# Exploring a minibinder against a DpsA-family protein

The target is a bacterial ferritin-like domain protein of the DpsA family.

Target sequence: MVTTLKTRLETTSSQSQGASLTIAQSLSHLLADTYLLYLKTQNFHWNVEGHLFYGLHNLLEDQYKALAIAVDDIAERIRVLGLSAPGSFQQFLELSSLQEATGLSSAEEMINQLAEDHQILSEKLKGILRQAEQSNDVSTAELLSGRVRSHEKQAWMLSSILR

Starting binder: MDDYDRYLSRYDRDELLDFLDELDAHFLAIVARARRDFPDEPDVEEFIADHRRYADRYRASLLRVLRRQ

Predicted complex (target, then binder):
């Protein structure tokens, strides 16, 4: 009886810790992706030229400012869940699945890359959101739902400029 | 100095006239796409209003820089 109850409590606690650790690991990949997208958006804000400059220069500034806030929110959630947040360029490159912008891009190429990245992140977020819901992690689920809405909004705004 | 004026000051008169000539067509295409493709998005009209403000500022800058040349 005592051993069975103790094992049950330890198993339940271990499952809770395991779920929190798994979610925190998923958020660490999301943090890296979000930071790469932040830098790419800021890069394109600095470098955009041509007929679409007038709108993109301001839109991309608003977007990278929103991403900077999102980076902080995600990192703080990782800390609450019990992991150190990754915080170096090397860690971000190892964890992220996004491609860096490493050369000159036309305004059209910039729009297509950013819109695709926002769509990729929206889909990844939906996967992590399901994990958080299954674990009854309401705070992570609320954070991630807001991130999905933000990425979907940014993607359609970019598509409106070009397509 | 306006960011637009700084950006535009590097272009010659022919390039500036090209930007001015194409501005309205580019802006109106953005408006049409936003309304056509995303009619249910709650922020579409705010996005259009912001972009109109950008276009108006840009036109003013184009005219200022052209007058200097």
């Amino acid at each position: 009886m005592v051993t069975t109850l103790k094992t049950r409590l330890e198993t339940t606690s271990s499952q809770s810790q395991g779920a929190s650790l798994t979610i925190a690991q998923s958020l660490s990949h999301l943090l890296a992706d979000t930071y790469l997208l932040y830098l790419k958006t800021q890069n394109f804000h600095w470098n955009v030229e041509g007929h679409l400059f007038y709108g993109l220069h301001n839109l991309l500034e608003d977007q990278y400012k929103a991403l900077a806030i999102a980076v902080d929110d995600i990192a703080e959630r990782i800390r609450v869940l019990g992991l150190s947040a990754p915080g170096s360029f090397q860690q971000f490159l190892e964890l992220s699945s996004l491609q860096e912008a490493t050369g000159l891009s036309s305004a059209e190429e910039m729009i297509n890359q950013l819109a695709e990245d926002h769509q990729i992140l929206s889909e990844k977020l939906k996967g992590i959101l399901r994990q958080a819901e299954q674990s009854n992690d309401v705070s992570t689920a609320e954070l991630l739902s807001g991130r999905v809405r933000s990425h979907e909004k940014q993607a359609w705004m970019l598509s409106s400029i070009l397509r | 100095m306006d960011d637009y004026d700084r950006y535009l000051s590097r272009y010659d008169r022919d390039e500036l006239l090209d930007f001015l000539d194409e501005l309205d067509a580019h802006f109106l295409a953005i408006v049409a796409r936003a309304r056509r493709d995303f009619p249910d998005e709650p922020d579409v009209e705010e996005f259009i209003a912001d972009h109109r403000r950008y276009a108006d500022r840009y036109r003013a800058s184009l005219l200022r820089v052209l007058r200097r040349q």

Every structure here is a prediction, and every statement about binding is inferred from those structures rather than measured.

## Y7->F/F27->M/D43->Y/F47->M

What do these replacements do to the starting binder? Its Y7 touches target E49 and F53 and hydrogen-bonds to the G50 backbone, while F27 grazes target Y54. D43 forms a salt bridge with target K153, and F47 lies against target W156, M157 and S160.

Predicted affinity decreases sharply. F7 retains only target F53, M27 makes no steady contact, Y43 turns to target W156, and M47 loses target S160. Binder E46 and D50 take over the pairing with K153, so the lost hydroxyl at 7 or ring at 47 may matter more than the lost charge.

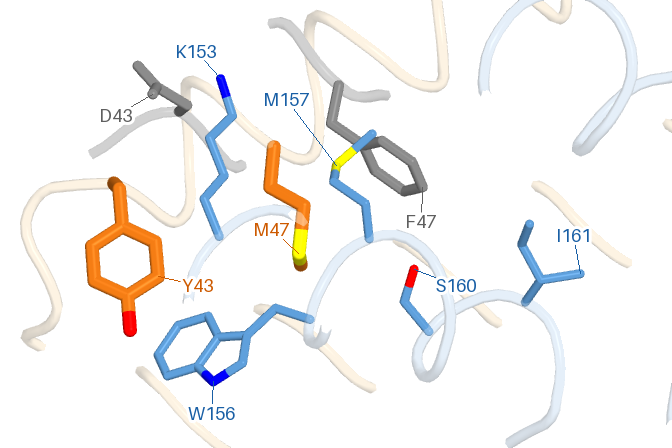
F47->M and D43->Y near target K153, W156 and M157, with old side chains gray, new ones orange and target residues blue. The close-ups each come from a single predicted structure, whose polar contacts are dashed; a bond that most other predictions lack is treated as absent in the text.

## Y7->I/D18->T/F47->H

How does the binder fare with these side chains? Besides Y7 in the first helix and F47 in the third, this variant replaces D18, which only brushes target H51.

It comes out far behind in the prediction. The pose shifts: I7 meets target Y54, H47 meets target K153 and W156, and T18 has no steady partner. Binder R10 loses its salt bridge to target E49. Changing an aromatic anchor at each end of the interface plausibly unseats the binder.

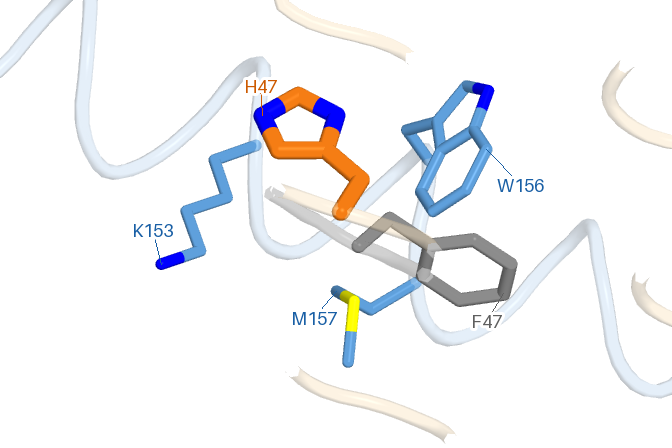
F47->H near target K153, W156 and M157, with the old binder laid onto the new pose.

## Y7->L/D43->M/H51->N/A55->H

What if the middle of the third helix changes along with Y7 and D43? There, binder H51 touches target Y54, G55 and I161, and A55 rests against target Y54.

By the model, this variant is much less likely to bind. It has no reliable pose, so causes are guesses: L7 cannot make tyrosine's hydrogen bond, M43 has no charge, and H55 may crowd target Y54.

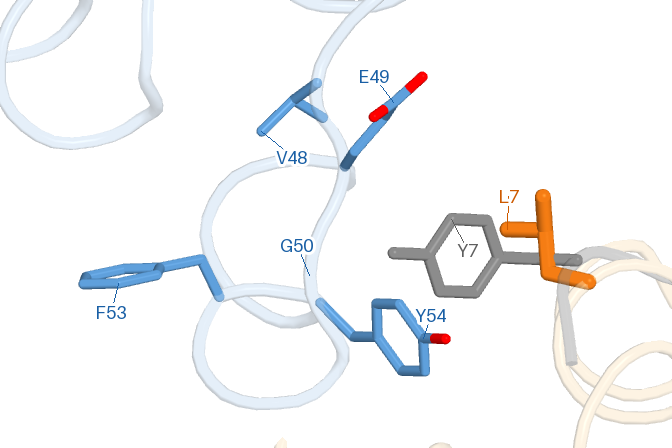
Y7->L beside target E49, G50 and F53.

## F38->E/F47->W/H51->N/A55->V

Binder F38, in a loop, contacts target W156 and S159, sharing the tryptophan with F47. What follows from replacing both, together with H51 and A55?

The combination is computed to be strongly unfavorable, and the model cannot place the binder with confidence. Glutamate puts charge against an aromatic surface, while tryptophan and valine add bulk at existing contacts. Any of these could contribute.

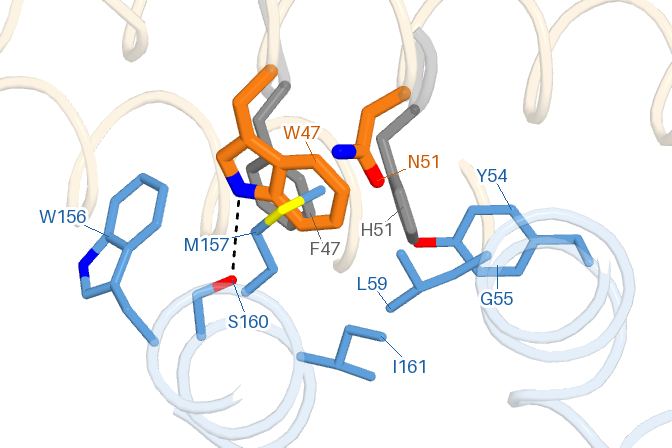
F47->W and H51->N among target Y54, G55, W156, M157 and I161.

## Y4->R/Y11->L/F38->N/A55->R

Binder Y4 lies against target F53 and Y54, hydrogen-bonding to the latter's backbone and to N58. Y11 barely reaches target E49. What happens when they change along with F38 and A55?

Predicted affinity drops steeply, and no dependable pose emerges. Charged or polar groups now face the target's aromatic rings from 4, 38 and 55, probably a poor match.

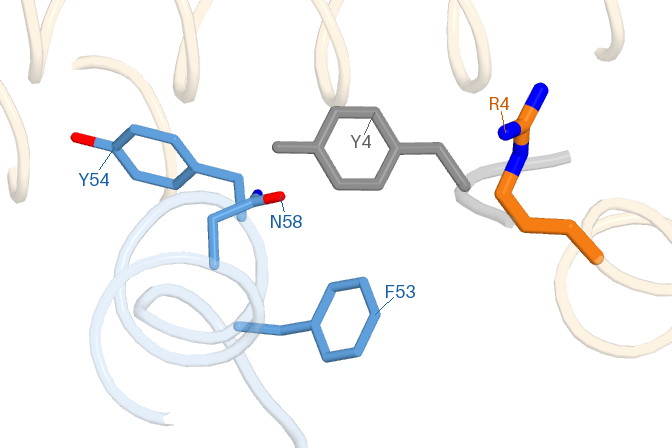
Y4->R near target F53, Y54 and N58, with the variant laid onto the earlier design's pose.

## F19->Q/E41->W/Y54->P/R57->T

Binder F19 covers target G50 and H51, and E41 leans on target W156. The binder's own Y54 meets target Y54 and N58, and R57 skims that asparagine. How does replacing all four turn out?

The variant falls far behind in the prediction, with its placement uncertain. Proline is a natural suspect, since it removes a ring and disrupts backbone hydrogen bonding within the third helix, but it is not tested alone.

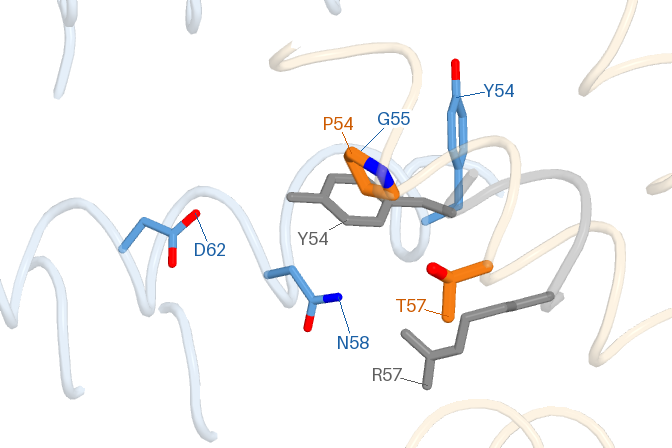
Y54->P and R57->T opposite target Y54, G55, N58 and D62.

## R10->K/H26->D/F47->S/A55->L

Binder R10 pairs with target E49, and H26 touches target H51. What is the effect of replacing them alongside F47 and A55?

Binding becomes much less likely, by the model, which settles on no trustworthy pose. Lysine preserves the charge at 10, so likelier causes are serine leaving target W156 and M157 uncovered, or leucine crowding target Y54.

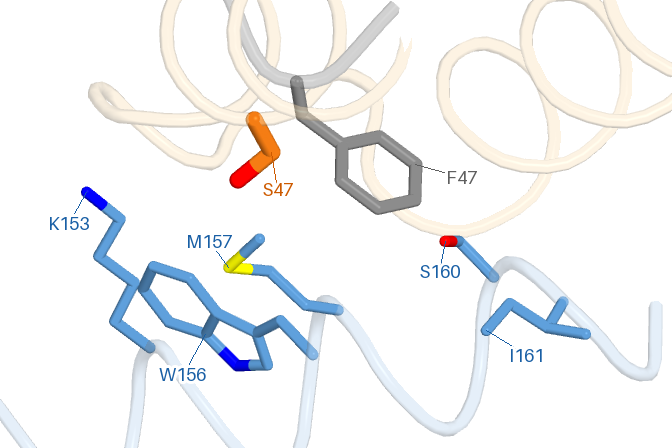
F47->S facing target W156, M157 and S160.

## E22->L/F38->M/D43->E

Binder E22 sits against target H51, while F38 and D43 hold the region around target W156 and K153. How does the model respond to this trio?

It is computed to be highly unfavorable. Yet L22 still touches target H51, M38 keeps W156 though not S159, and E43 preserves the salt bridge. Elsewhere, binder Y4 loses target Y54, E41 loses target W156, and H26 moves from target H51 to L52 and Y54. These rearrangements do not readily explain so large a decrease.

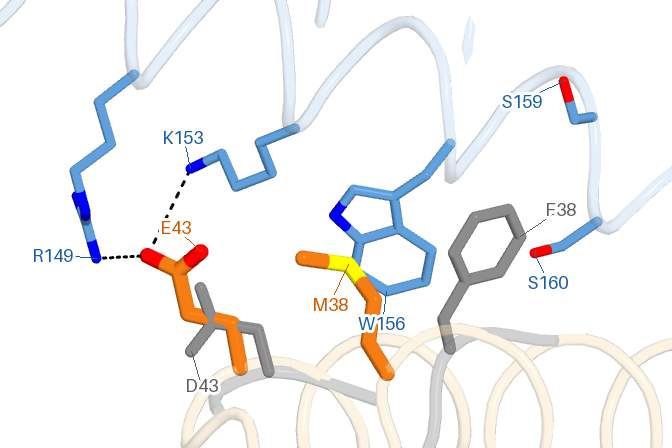
D43->E and F38->M near target K153, W156 and S159.

## I30->T/R33->N/H51->Q

What about the residues facing the target's C-terminus? Binder I30 touches target I161. R33 hydrogen-bonds to the backbone of target S160 and I161 and lies along L162 and R163. Binder H51 contacts target Y54, G55 and I161.

Predicted affinity increases, and this variant becomes the working design, carrying all three replacements forward. T30 touches target S160 and I161, N33 keeps a hydrogen bond to the S160 backbone, and Q51 makes one to the backbone of target G55. Binder F27 gains a backbone hydrogen bond with target Y54, although Y4 loses its contact with that residue.

Neutral polar groups may suit the exposed backbone here, and removing arginine may ease repulsion from target R163. The credit cannot be divided among the replacements.

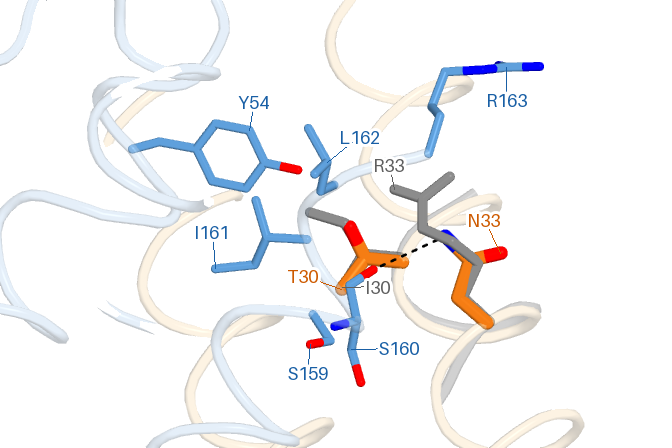
R33->N and I30->T beside target S160, I161, L162 and R163.

## Y11->H/F19->W/Q51->S/Y58->F

In the working design, Y11 grazes target E49 and G50, F19 covers target G50 and H51, Q51 bonds to target G55, and Y58 rests on target F53 and Y54. Where do these replacements lead?

The variant lands far behind in the prediction. W19 and F58 keep their predecessors' partners, and H11 remains marginal. The clearest loss is at S51, which seems too short to reach target G55 and only brushes target Y54.

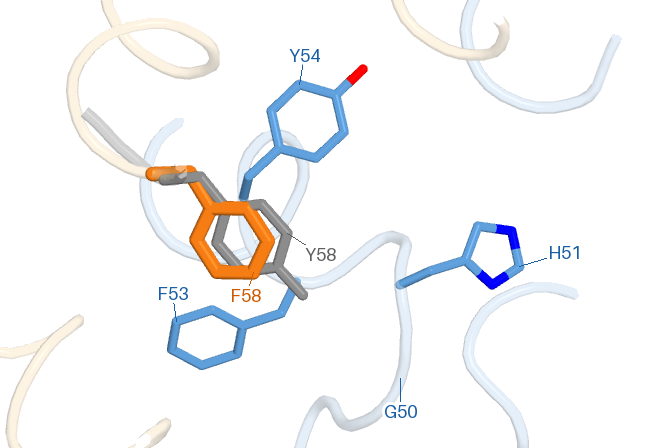
Y58->F next to target F53 and Y54.

## F19->I/A34->T/R57->Q

Binder A34 and R57 make glancing contact with target S160 and N58, respectively. What comes of changing them together with F19, which faces target G50 and H51?

Predicted affinity decreases, though not drastically. I19 keeps both partners, Q57 stays peripheral, and T34 gains a hydrogen bond to target S160. However, binder T30 loses target S160 and I161, and N33 loses its bond to the S160 backbone. The new threonine may displace more useful contacts than it adds.

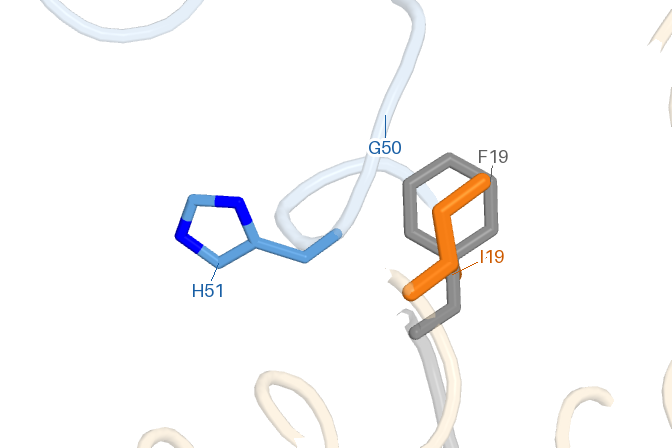
F19->I against target G50 and H51.

## E22->L/A25->P/H26->D/Y58->F

Binder E22 now barely meets target H51, and A25 has no steady partner. H26 touches target L52 and Y54, hydrogen-bonding to Y54 and the I161 backbone, while Y58 lies on target F53 and Y54. What does this set of replacements bring?

By the model, the variant is more likely to bind, and all four replacements enter the working design. L22 rests against target H51, while D26 hydrogen-bonds to that histidine and touches L52. F58 keeps both aromatic partners, and P25 makes no steady target contact.

Giving target H51 both a nonpolar neighbor and a hydrogen-bond acceptor may explain the gain. Still, L22, D26 and F58 each appeared in an earlier losing variant, so none is a guaranteed benefit alone.

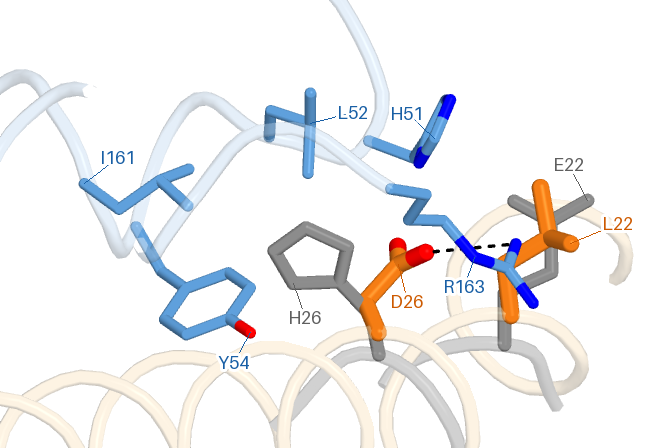
H26->D and E22->L around target H51, L52 and Y54.

## D37->L/F38->M/D43->E

Binder D37 has no steady target contact, F38 touches target W156 and S159, and D43 pairs with target K153. How do these replacements play out in the current background?

Predicted affinity is essentially unchanged, and the working design stays. L37 reaches target S159, M38 contacts target W156 and M157, and E43 retains the salt bridge. Binder F47 picks up target L59 as E41 loses W156, so gains and losses may cancel.

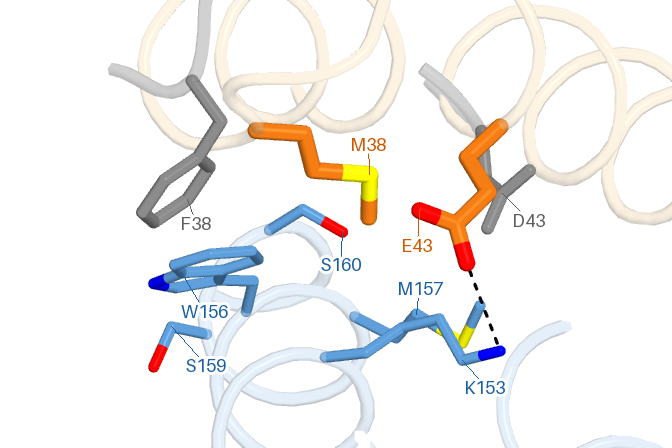
F38->M and D43->E near target K153, W156 and M157.

## L23->V/F38->M/D43->E

What if the same pair of loop replacements accompanies a change at L23, which sits against target Y54?

The prediction comes out about level, and nothing is carried forward. V23 only grazes target Y54, while M38 and E43 make the same contacts as in the previous variant. Binder P39 gains target W156, E41 and F47 lose it, and F47 reaches target L59. The loop pair appears tolerable here, so its earlier poor showing probably depended on context.

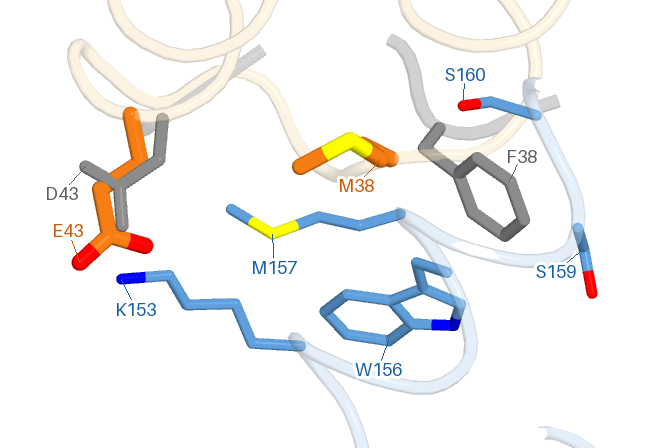
F38->M and D43->E beside target K153, W156, M157 and S159.

## D3->I/L22->Q/F38->Y

Binder D3 lacks a steady partner, L22 touches target H51, and F38 meets target W156 and S159. Does this combination change the predicted binding?

By the model, binding is about as likely as before, so the working design is retained. I3 makes no steady contact, Q22 both touches and hydrogen-bonds to target H51, and Y38 keeps target W156. Binder R10 loses its bridge to target E49, suggesting that this pairing is dispensable or offset here.

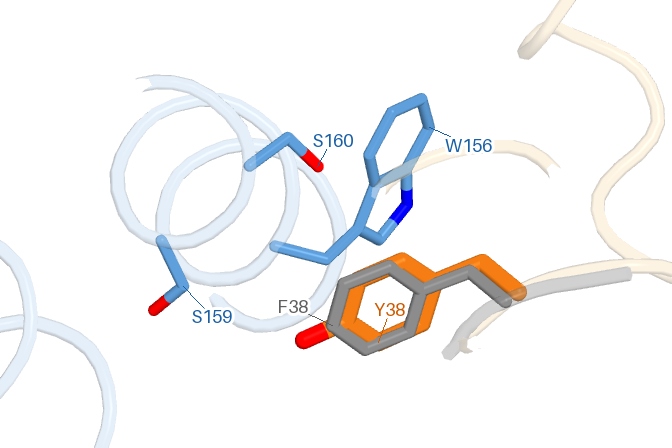
F38->Y near target W156, S159 and S160.

## Y4->Q/F38->I/Q51->V

Binder Y4 contacts target F53 and hydrogen-bonds to N58, F38 lies against target W156 and S159, and Q51 bonds to target G55. What results from replacing them together?

Predicted affinity falls sharply, leaving no convincing pose. Valine cannot make glutamine's side-chain hydrogen bond, and Q4 offers no ring to target F53. Weakening several regions at once probably adds up.

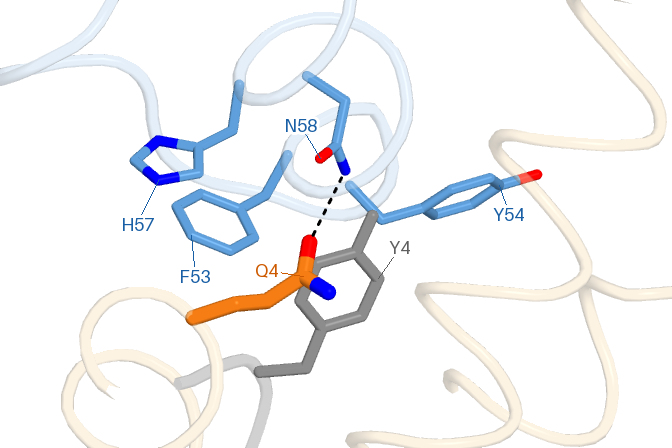
Y4->Q near target F53, Y54 and N58.

## Y7->F/Y11->N/A34->Y

Binder Y7 touches target E49 and F53 and bonds to the G50 backbone. Y11 skims target E49 and G50, and A34 skims target S160. How does this variant compare?

The changes are computed to be very unfavorable, and the binder's position is unresolved. F7 lacks the hydroxyl that likely bonds to target G50, while Y34 may be too bulky beside target S160.

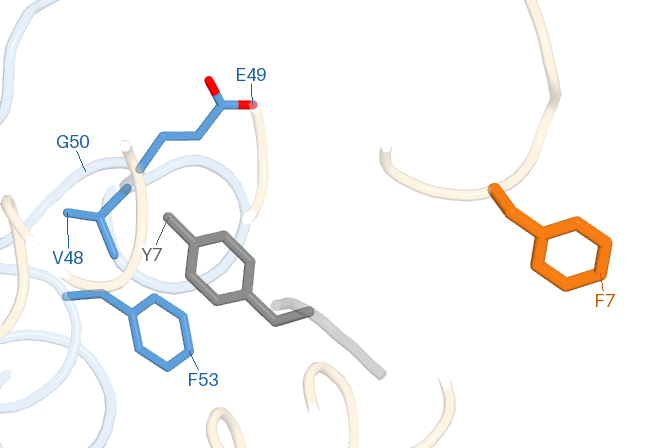
Y7->F near target E49, G50 and F53, with the variant laid onto the earlier design's pose.

## F19->L/D43->E/F47->L/Q51->E

What happens with these chemically related side chains? Binder F19 covers target G50 and H51, D43 pairs with target K153, F47 meets target W156, M157 and S160, and Q51 bonds to target G55.

The variant comes out far behind in the prediction. L19 loses target G50 and L47 loses target S160, while E43 keeps its salt bridge and also touches target W156. E51 only grazes target Y54, G55 and I161. Glutamate lacks glutamine's side-chain hydrogen-bond donor, which, with the loss of both rings, may explain the drop.

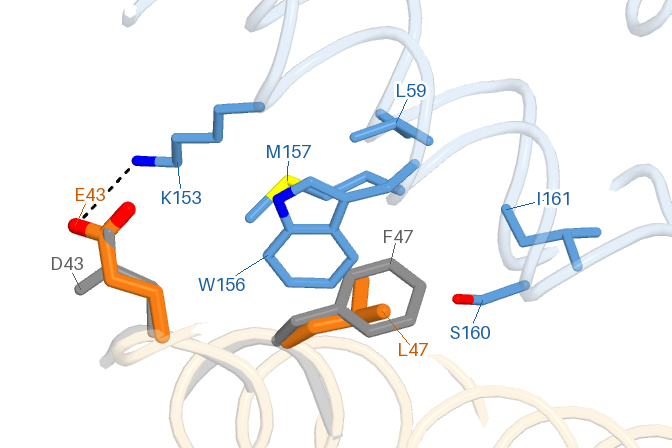
F47->L and D43->E among target K153, W156, M157 and S160.

## What the predictions favor

The best design combines I30->T/R33->N/H51->Q with E22->L/A25->P/H26->D/Y58->F. It comes out ahead of the starting binder in the prediction, with a confidently modelled interface.

Final binder: MDDYDRYLSRYDRDELLDFLDLLDPDFLATVANARRDFPDEPDVEEFIADQRRYADRFRASLLRVLRRQ

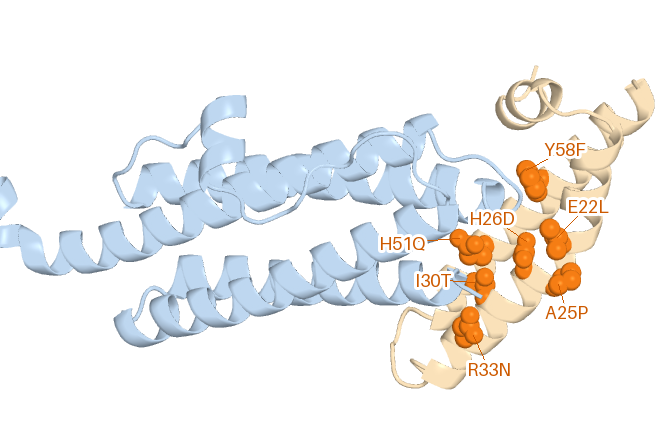
The final complex, with the target pale blue, the binder pale orange and side chains that differ from the start as orange spheres.

The predictions favor covering two aromatic regions of the target. Around target F53 and Y54, keep tyrosines at binder 4 and 7, which also hydrogen-bond to target N58 and G50, with rings at binder 54 and 58 and a small alanine at 55. Around target W156 and M157, keep phenylalanine at binder 47. Binder 38 accommodates phenylalanine, tyrosine or methionine, and either aspartate or glutamate at 43 can pair with target K153.

Between these regions, the model favors glutamine at binder 51, reaching the target G55 backbone, and compact polar residues at binder 30 and 33, beside target S160 and I161. Target H51 is well served by binder F19, leucine or glutamine at 22, and aspartate at 26.

The predictions argue against replacing binder Y4, Y7 or F47, enlarging A34 or A55, putting proline at 54, or trading Q51 for serine, valine or glutamate. Each of these was tried only alongside other replacements, so they are patterns to heed rather than isolated effects.